# Editing a minibinder against shikimate kinase

The surface this binder covers on shikimate kinase, from an unclassified Pedobacter, is mostly helical, with loops at its edges. Leucines and a methionine provide greasy footing among polar and charged side chains. The 71-residue minibinder meets it with two helices and their connecting loop.

Target sequence: MIVFLTGFMGCGKSTNGRKLAAAMQYAFIDLDAEIEKLANGSIAGYFDAHGEHAFRELESMLLKTFDFPPNAIVATGGGTPCYADNMNWMISNGLTIYIEMTPSALAKRLERGKDKRPLIRNLSQQELISFIQQKLVEREPFYKRAEIVLNGLNFDVQDCKQIVLNATQKRQR

Starting binder: MFEMFKKVWKEIKNPENKKLFIKLQEGRMKRYLKKRGKSTKRLEELFKEFRENGLKGFDKFMKQIEKVINS

Predicted starting complex, target first:
Amino acid sequence: MIVFLTGFMGCGKSTNGRKLAAAMQYAFIDLDAEIEKLANGSIAGYFDAHGEHAFRELESMLLKTFDFPPNAIVATGGGTPCYADNMNWMISNGLTIYIEMTPSALAKRLERGKDKRPLIRNLSQQELISFIQQKLVEREPFYKRAEIVLNGLNFDVQDCKQIVLNATQKRQR
Amino acid sequence: MFEMFKKVWKEIKNPENKKLFIKLQEGRMKRYLKKRGKSTKRLEELFKEFRENGLKGFDKFMKQIEKVINS
Repeated sequence: MIVFLTGFMGCGKSTNGRKLAAAMQYAFIDLDAEIEKLANGSIAGYFDAHGEHAFRELESMLLKTFDFPPNAIVATGGGTPCYADNMNWMISNGLTIYIEMTPSALAKRLERGKDKRPLIRNLSQQELISFIQQKLVEREPFYKRAEIVLNGLNFDVQDCKQIVLNATQKRQR
Repeated sequence: MFEMFKKVWKEIKNPENKKLFIKLQEGRMKRYLKKRGKSTKRLEELFKEFRENGLKGFDKFMKQIEKVINS
């Protein structure tokens, strides 16, 4: 089973994804890390050189053609589900989980490390909360298409493991 | 494998992304052959030639790749 973790940046896709993969003995794939490996450089550097549209193109092409192991937890980028047919592709190729958090909780987590994210690095705290609120309005129609929605503030790895195991045993009707 | 390769290739607009995509696909296909105990030498030659030709002639290149993978 391939499990795609979706949600806004700062929702814990990588942190909880690593823990879930370890608990399940699945591979862990961080899509942002794979992008940086392929490009031999940072995502911020790529954004600066080529812009957001080029980055989304790169992200989509990697997602759809990456050689995923049979059993993997995949942490996707915050915008991955919202570009092109990426969400449709993920739904067709694995189990999708939306890790949901409030704008204020996300802003608190994002304050550390925002310099690495081109779209938010120059925002004040209040501007960051407003940006997240606005982006969640745009993105939630895609995130909410996920088969499973979990709360990122109280994410329980063992509960998530059981949810994934149950979904693997059940056939979609 | 080939359907998604072709589909994504047609959609890529950025020239740098075309280069990165070809790098990604070569790595993927080399692993496919290695898992089956097959040589990667001919595959590597085809990718090298495609790069040297400025990534032109995609349809011809894909037919050659399909022969190597399916042989």

Nothing here is measured in a lab: both the structures and the changes in binding come from computational prediction. Each mutant is built on and compared with the template, the best design so far, and every edit is in the binder.

## 1. N17I, R28Q, K35H

With N17I, R28Q and K35H in helix 2, the mutant ranks about level with the starting design, which remains the template. Ile17 keeps Asn17's packing against the target's Leu58 and Met61 but gives up its hydrogen bonds to Tyr46, Glu57 and the Ala54 backbone. Gln28 gains bonds to the target backbone at Thr65 and Asp67, which may compensate. Position 35 hardly reaches the target with either side chain.

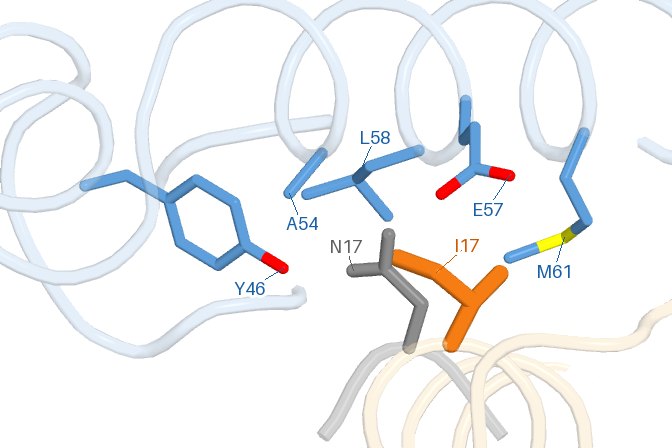
N17I beside the target's Tyr46, Ala54, Glu57, Leu58 and Met61, with the old side chain gray, the new one orange and target residues blue. Each close-up shows one of several predicted models, with close polar atoms joined by dashes; the description keeps to bonds found in a majority of the models.

## 2. K7R, K23Q

K7R in helix 1 and K23Q in helix 2 leave predicted binding about the same. Arg7 drops Lys7's salt bridge to the target's Asp85. Gln23 still rests on the target's Leu38 but no longer bonds to its backbone. Neither polar link seems essential, and the template stays.

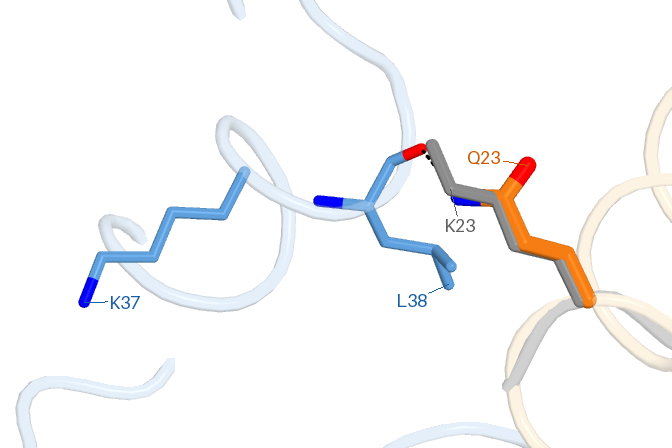
K23Q near the target's Lys37 and Leu38.

## 3. M4Q, F21M, L24H

The mutant carrying M4Q, F21M and L24H ranks better and becomes the template. In helix 2, Leu24 simply packed against the target's Leu38 and Leu62. His24 keeps both, reaches Thr65 and Phe66, and hydrogen-bonds to Thr65's side chain and backbone. A ring with polar nitrogens plausibly suits this half-greasy, half-polar spot.

Met21 inherits Phe21's contacts with the target's Met61 and Thr65. In helix 1, Gln4 bonds to the backbone of the target's Lys64, and the unedited Glu11 gains a salt bridge to that lysine. No edit can take sole credit.

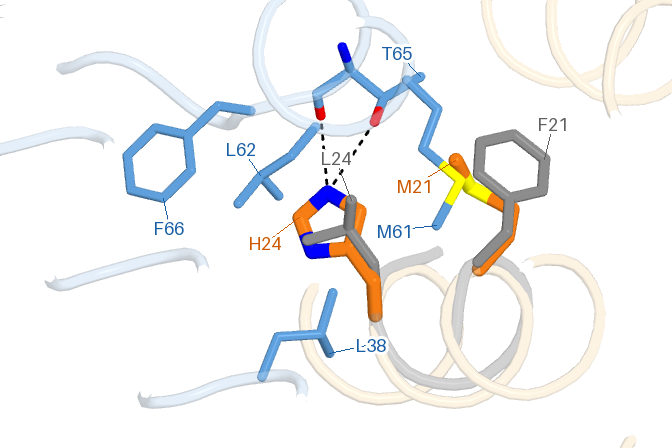
L24H and F21M with the target's Leu38, Met61, Leu62, Thr65 and Phe66.

## 4. V8K, H24L

Predicted binding is far weaker with V8K and H24L, so the template stands. Restoring Leu24 forfeits the histidine's contacts with the target's Thr65 and Phe66. In helix 1, Lys8 packs where valine did but brings positive charge close to the target's Lys64, whose bonds to the binder's Gln4 and Glu11 disappear. Repulsion and lost hydrogen bonds could both contribute.

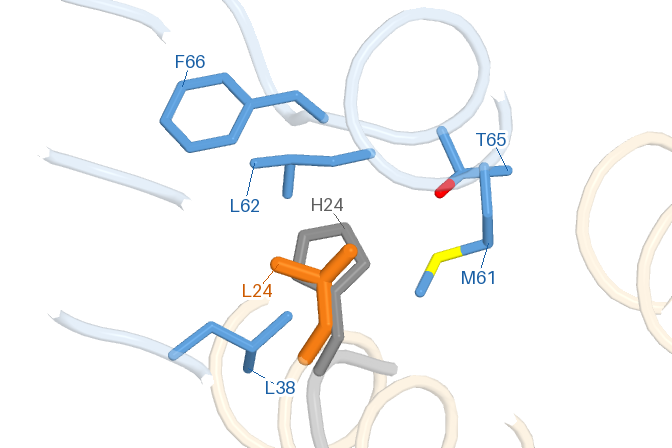
H24L among the target's Leu38, Met61, Leu62, Thr65 and Phe66.

## 5. Q4I, M21S

Q4I and M21S score far below the template and are dropped. Ile4 still touches the target's Lys64, but its hydrocarbon side chain cannot bond to the backbone there. Ser21 keeps contact with the target's Met61 and loses Thr65. Serine may be too small and polar to cover this patch as methionine or phenylalanine does.

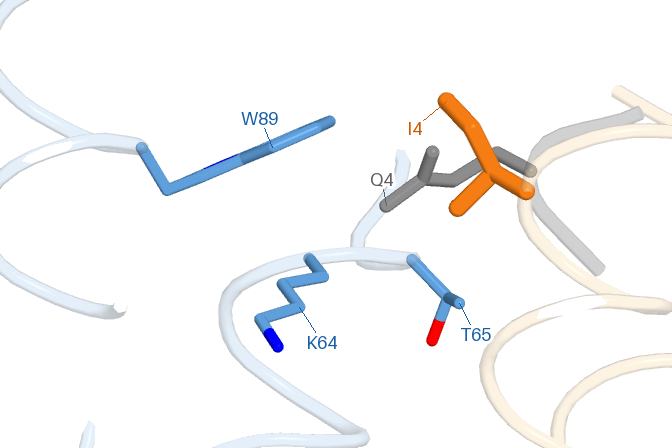
Q4I with the target's Lys64, Thr65 and Trp89.

## 6. E11L, K13E

E11L, late in helix 1, and K13E, in the loop, make no clear difference to the ranking and are not kept. Leu11 gives up the salt bridge to the target's Lys64. Glu13 puts like charge near the target's Glu57, yet the hydrogen bond between them survives, as it uses the binder's backbone.

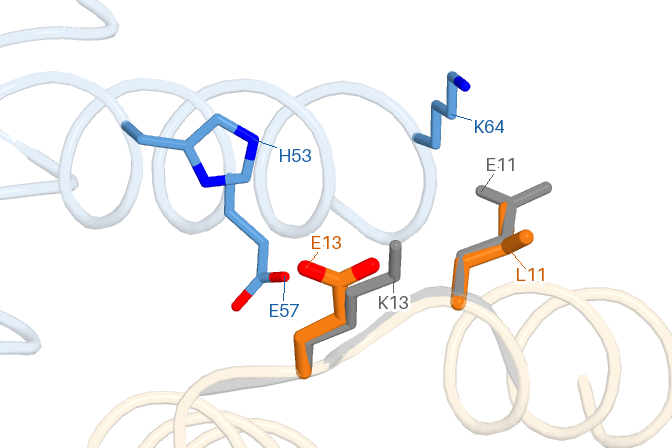
K13E and E11L near the target's His53, Glu57 and Lys64.

## 7. Q4W, I12H, L20Y

The combination of Q4W, I12H and L20Y ranks far worse and is discarded. No reliable pose emerges, so the new contacts are unknown. In the template, Gln4 bonds to the target's Lys64, Ile12 lies against Glu57 and Met61, and Leu20 nestles among Leu38, Ala39 and Leu58. Bulky rings might crowd any of these sites.

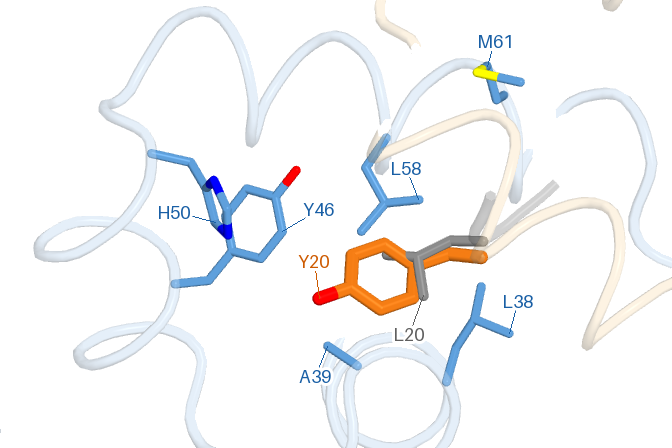
L20Y with the target's Leu38, Ala39, Tyr46, His50, Leu58 and Met61.

## 8. I12V, Q25M

I12V and Q25M are predicted to strengthen binding, and both enter the template. In the loop, Val12 touches the target's Glu57 and Met61 just as isoleucine did. In helix 2, Gln25 only grazed the target's Thr65, and Met25 makes no lasting contact. The binder's Phe5 now meets Thr65 while Met21 leaves it, but these small shifts do not clearly explain the gain.

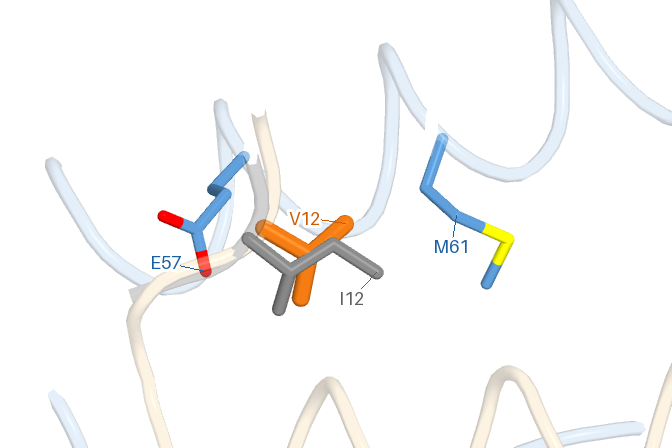
I12V against the target's Glu57 and Met61.

## 9. N14K, L20M

The modelled interaction gets far weaker with N14K and L20M, and neither is kept. The loop loses its backbone hydrogen bonds from positions 13 and 14 to the target's Glu57. In helix 2, Met20 holds only the target's Leu38, letting go of Ala39 and Leu58. Branched leucine may fill that hollow better, though the loop edit could equally be responsible.

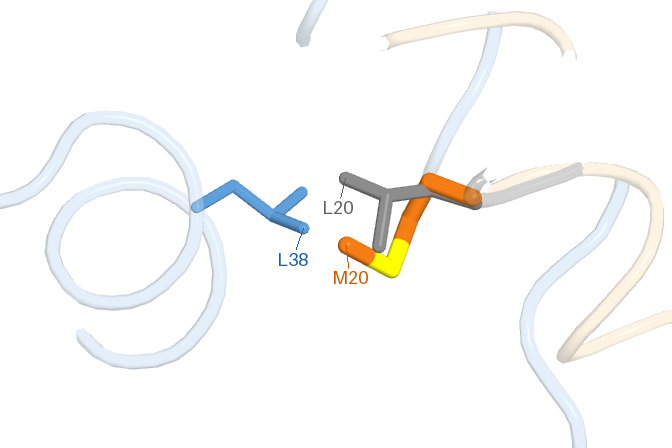
L20M beside the target's Leu38, with the old binder laid onto the new pose.

## 10. E16Q, N17I, R28D

With E16Q, N17I and R28D in helix 2, the mutant scores below the template and is set aside. Gln16 leaves the target's His50, and Ile17 again loses asparagine's hydrogen bonds. In this template, Arg28 bonds to the target's Thr65 backbone and forms a salt bridge with Asp67, whereas short, acidic Asp28 scarcely reaches either. Since mutant 1 tolerated Ile17, the other edits are likelier causes.

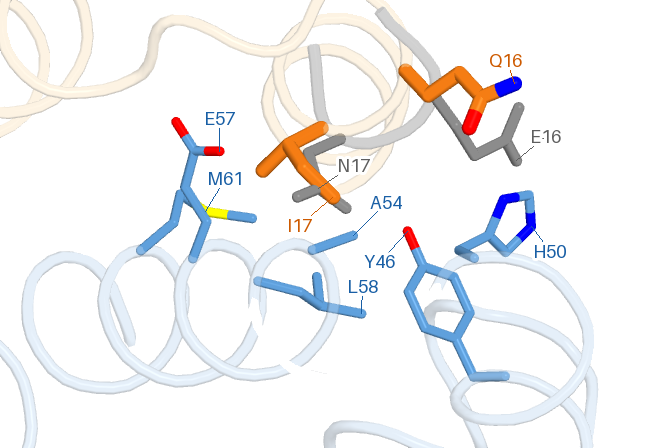
N17I and E16Q with the target's Tyr46, His50, Ala54, Glu57, Leu58 and Met61.

## 11. V12I, M21H

V12I and M21H rank worse, leaving the template unchanged. Ile12 still meets the target's Glu57 and Met61, and His21 still meets Met61, so the contacts offer little explanation. Valine may fit the loop better, or polar histidine may be a poorer partner for a methionine.

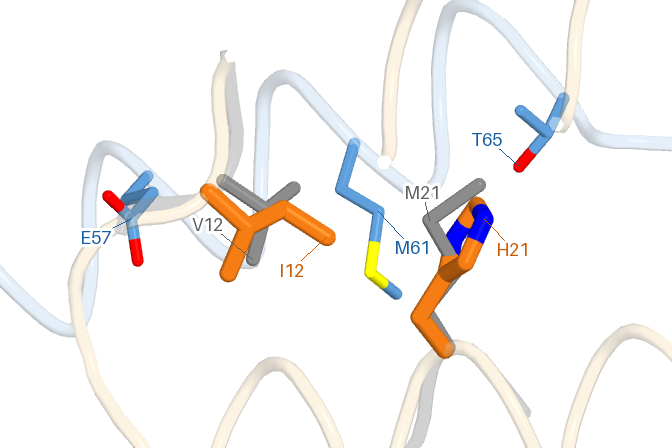
V12I and M21H near the target's Glu57, Met61 and Thr65.

## 12. K13D, K23R

The K13D and K23R mutant scores roughly even with the template, which stays. Asp13 preserves the backbone bond to the target's Glu57 despite their like charges. Arg23, long and basic like lysine, reproduces both the packing and the hydrogen bond at the target's Leu38.

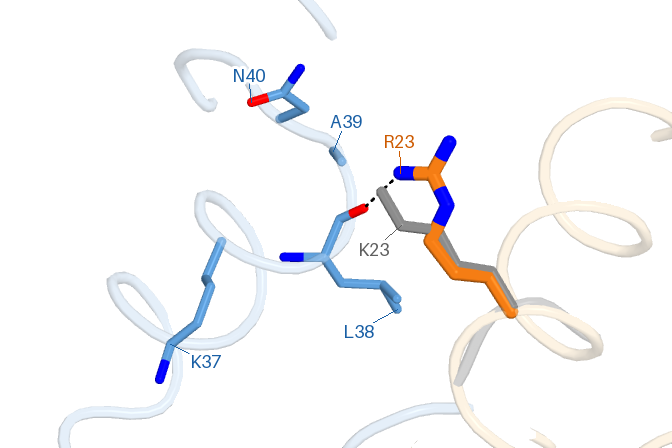
K23R with the target's Lys37, Leu38, Ala39 and Asn40.

## 13. N14I, N17V

Predicted binding holds about steady with N14I and N17V, which are not carried forward. Ile14 keeps the loop's backbone bond to the target's Glu57 and adds packing on His53, Ala54 and Glu57. Val17 trades asparagine's hydrogen bonds for close contact with the target's Ala54, Glu57 and Leu58. Compact hydrophobic packing can apparently stand in for the polar network.

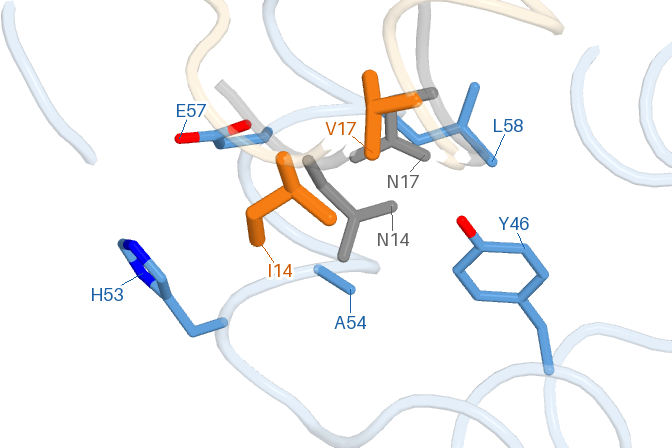
N17V and N14I with the target's Tyr46, His53, Ala54, Glu57 and Leu58.

## 14. V12N, K23R

Pairing V12N with K23R is predicted to weaken binding, so the template is retained. Arg23 behaves as in mutant 12, where it was tolerated, which points toward V12N. Polar Asn12 loses valine's contact with the target's Met61, and the nearby Asn14 loses its backbone bond to the target's Glu57. A small hydrophobic side chain probably helps seat the loop.

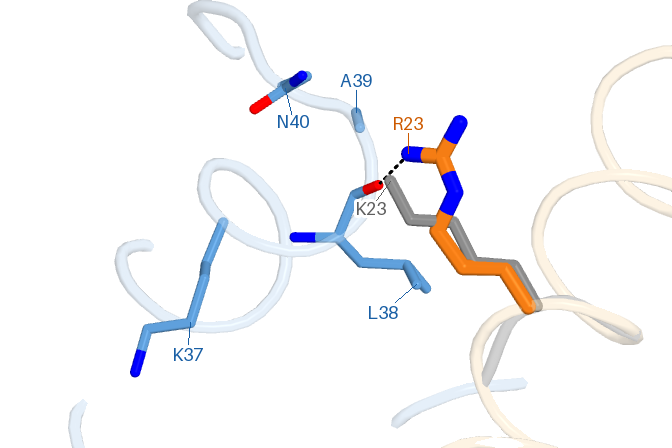
K23R beside the target's Lys37, Leu38, Ala39 and Asn40.

## 15. N14D, K23L

N14D and K23L rank about the same as the template and do not replace it. Asp14, shaped much like asparagine, maintains the backbone bond to the target's Glu57. Leu23 packs on the target's Leu38 without a hydrogen bond, again suggesting that this bond is optional.

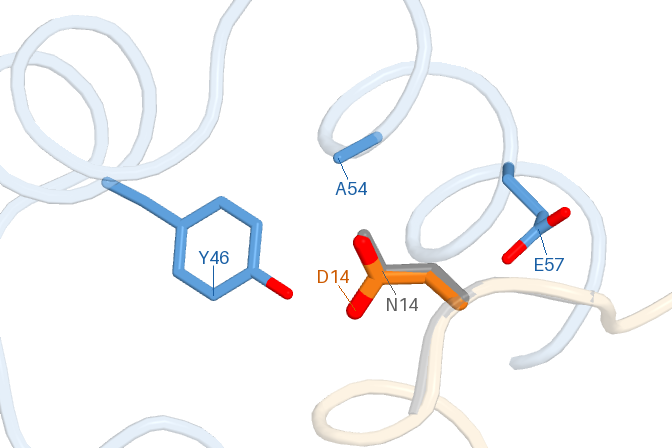
N14D near the target's Tyr46, Ala54 and Glu57.

## 16. N14D, N17R

Together, N14D and N17R score far below the template and are discarded. The pose shifts: Arg17 abandons asparagine's site by the target's Tyr46, Ala54 and Glu57 for Leu38, and Asp14 loses steady contact. Helix 1 also loses bonds to the target's Lys64. Because mutant 15 tolerated Asp14, the likelier problem is that arginine is too long for this site.

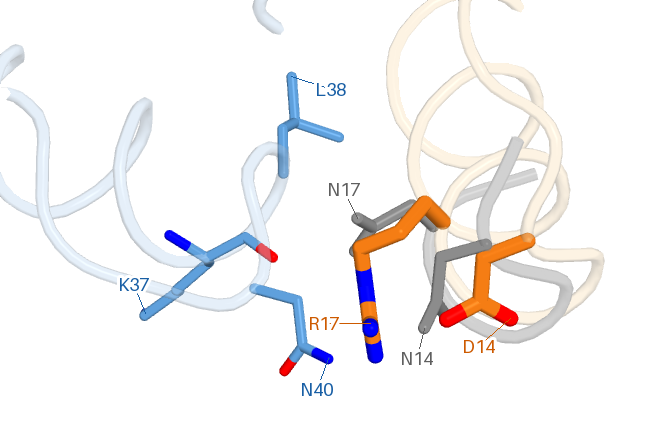
N17R and N14D with the target's Lys37, Leu38 and Asn40, the old binder laid onto the new pose.

## 17. E11R, N17Q, R28A

For E11R, N17Q and R28A, predicted binding is far weaker, and the template stays. The binder takes a different pose. With its charge reversed, position 11 pairs with the target's Glu57 instead of Lys64. Gln17 moves to the target's Leu38 and Ala39 backbone, while Ala28 touches Thr65 without arginine's polar bonds. Any of these edits could drive the rearrangement.

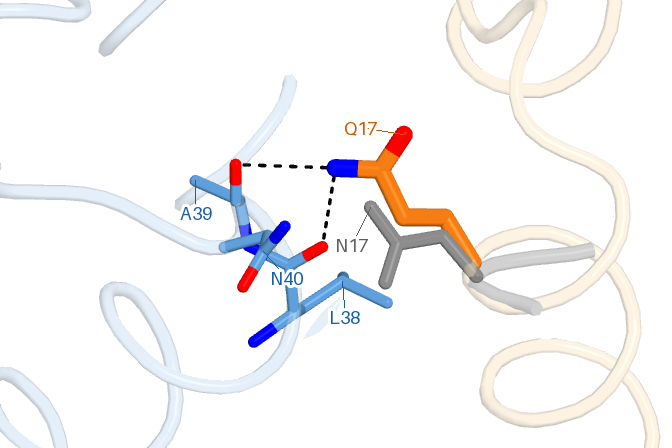
N17Q by the target's Leu38, Ala39 and Asn40, with the old binder laid onto the new pose.

## 18. K13Q, E16D, N17Q

The mutant with K13Q, E16D and N17Q ranks far worse and is not kept. Gln13 retains the backbone bond to the target's Glu57, while the shorter Asp16 only brushes His50. Gln17 still bonds to the target's Tyr46 and Ala54 but misses Glu57. One extra methylene may spoil the fit, although E16D could share the blame.

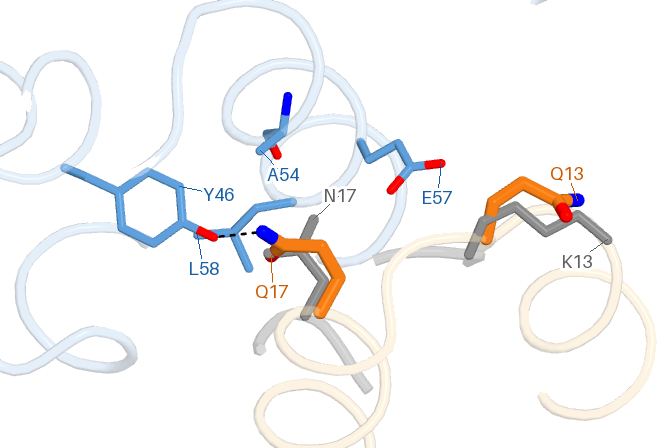
N17Q and K13Q with the target's Tyr46, Ala54, Glu57 and Leu58.

## What this target wants

The best design is mutant 8, carrying M4Q, I12V, F21M, L24H and Q25M. It ranks far better than the start, with a confidently predicted interface.

Final binder: MFEQFKKVWKEVKNPENKKLMIKHMEGRMKRYLKKRGKSTKRLEELFKEFRENGLKGFDKFMKQIEKVINS

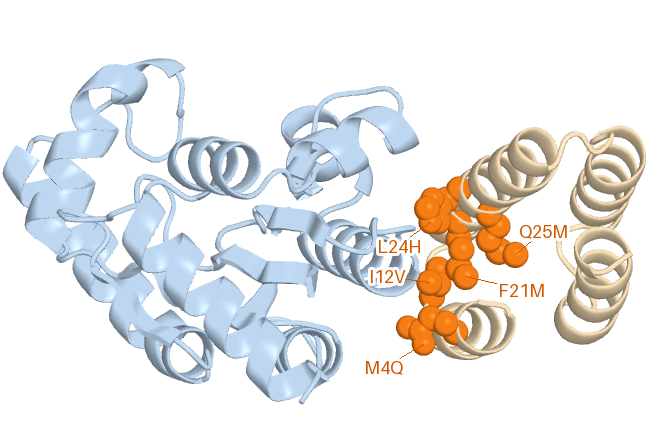
The final complex, with the target pale blue, the binder pale orange and side chains that differ from the start as orange spheres.

Since edits came in groups, these preferences are inferences. The predictions favor a hydrophobic center, with the binder's Val8, Val12 and Met21 around the target's Met61, and Leu20 against the target's Leu38, Ala39 and Leu58. Alongside, they favor His24 packing and bonding at the target's Thr65, Gln4 reaching the Lys64 backbone, and a long polar side chain at 28, arginine or glutamine, near Asp67.

The binder's loop should keep its backbone bonds to the target's Glu57, with Glu16 resting on His50. Position 17 suits a compact residue: asparagine, or valine or isoleucine in some combinations. Positions 13 and 23 accept varied side chains.

The predictions argue against arginine or glutamine at 17, polar residues at 12 or 21, replacing Leu20, shortening the side chain at 28 to aspartate or alanine, and placing positive charge at 8 beside the target's Lys64.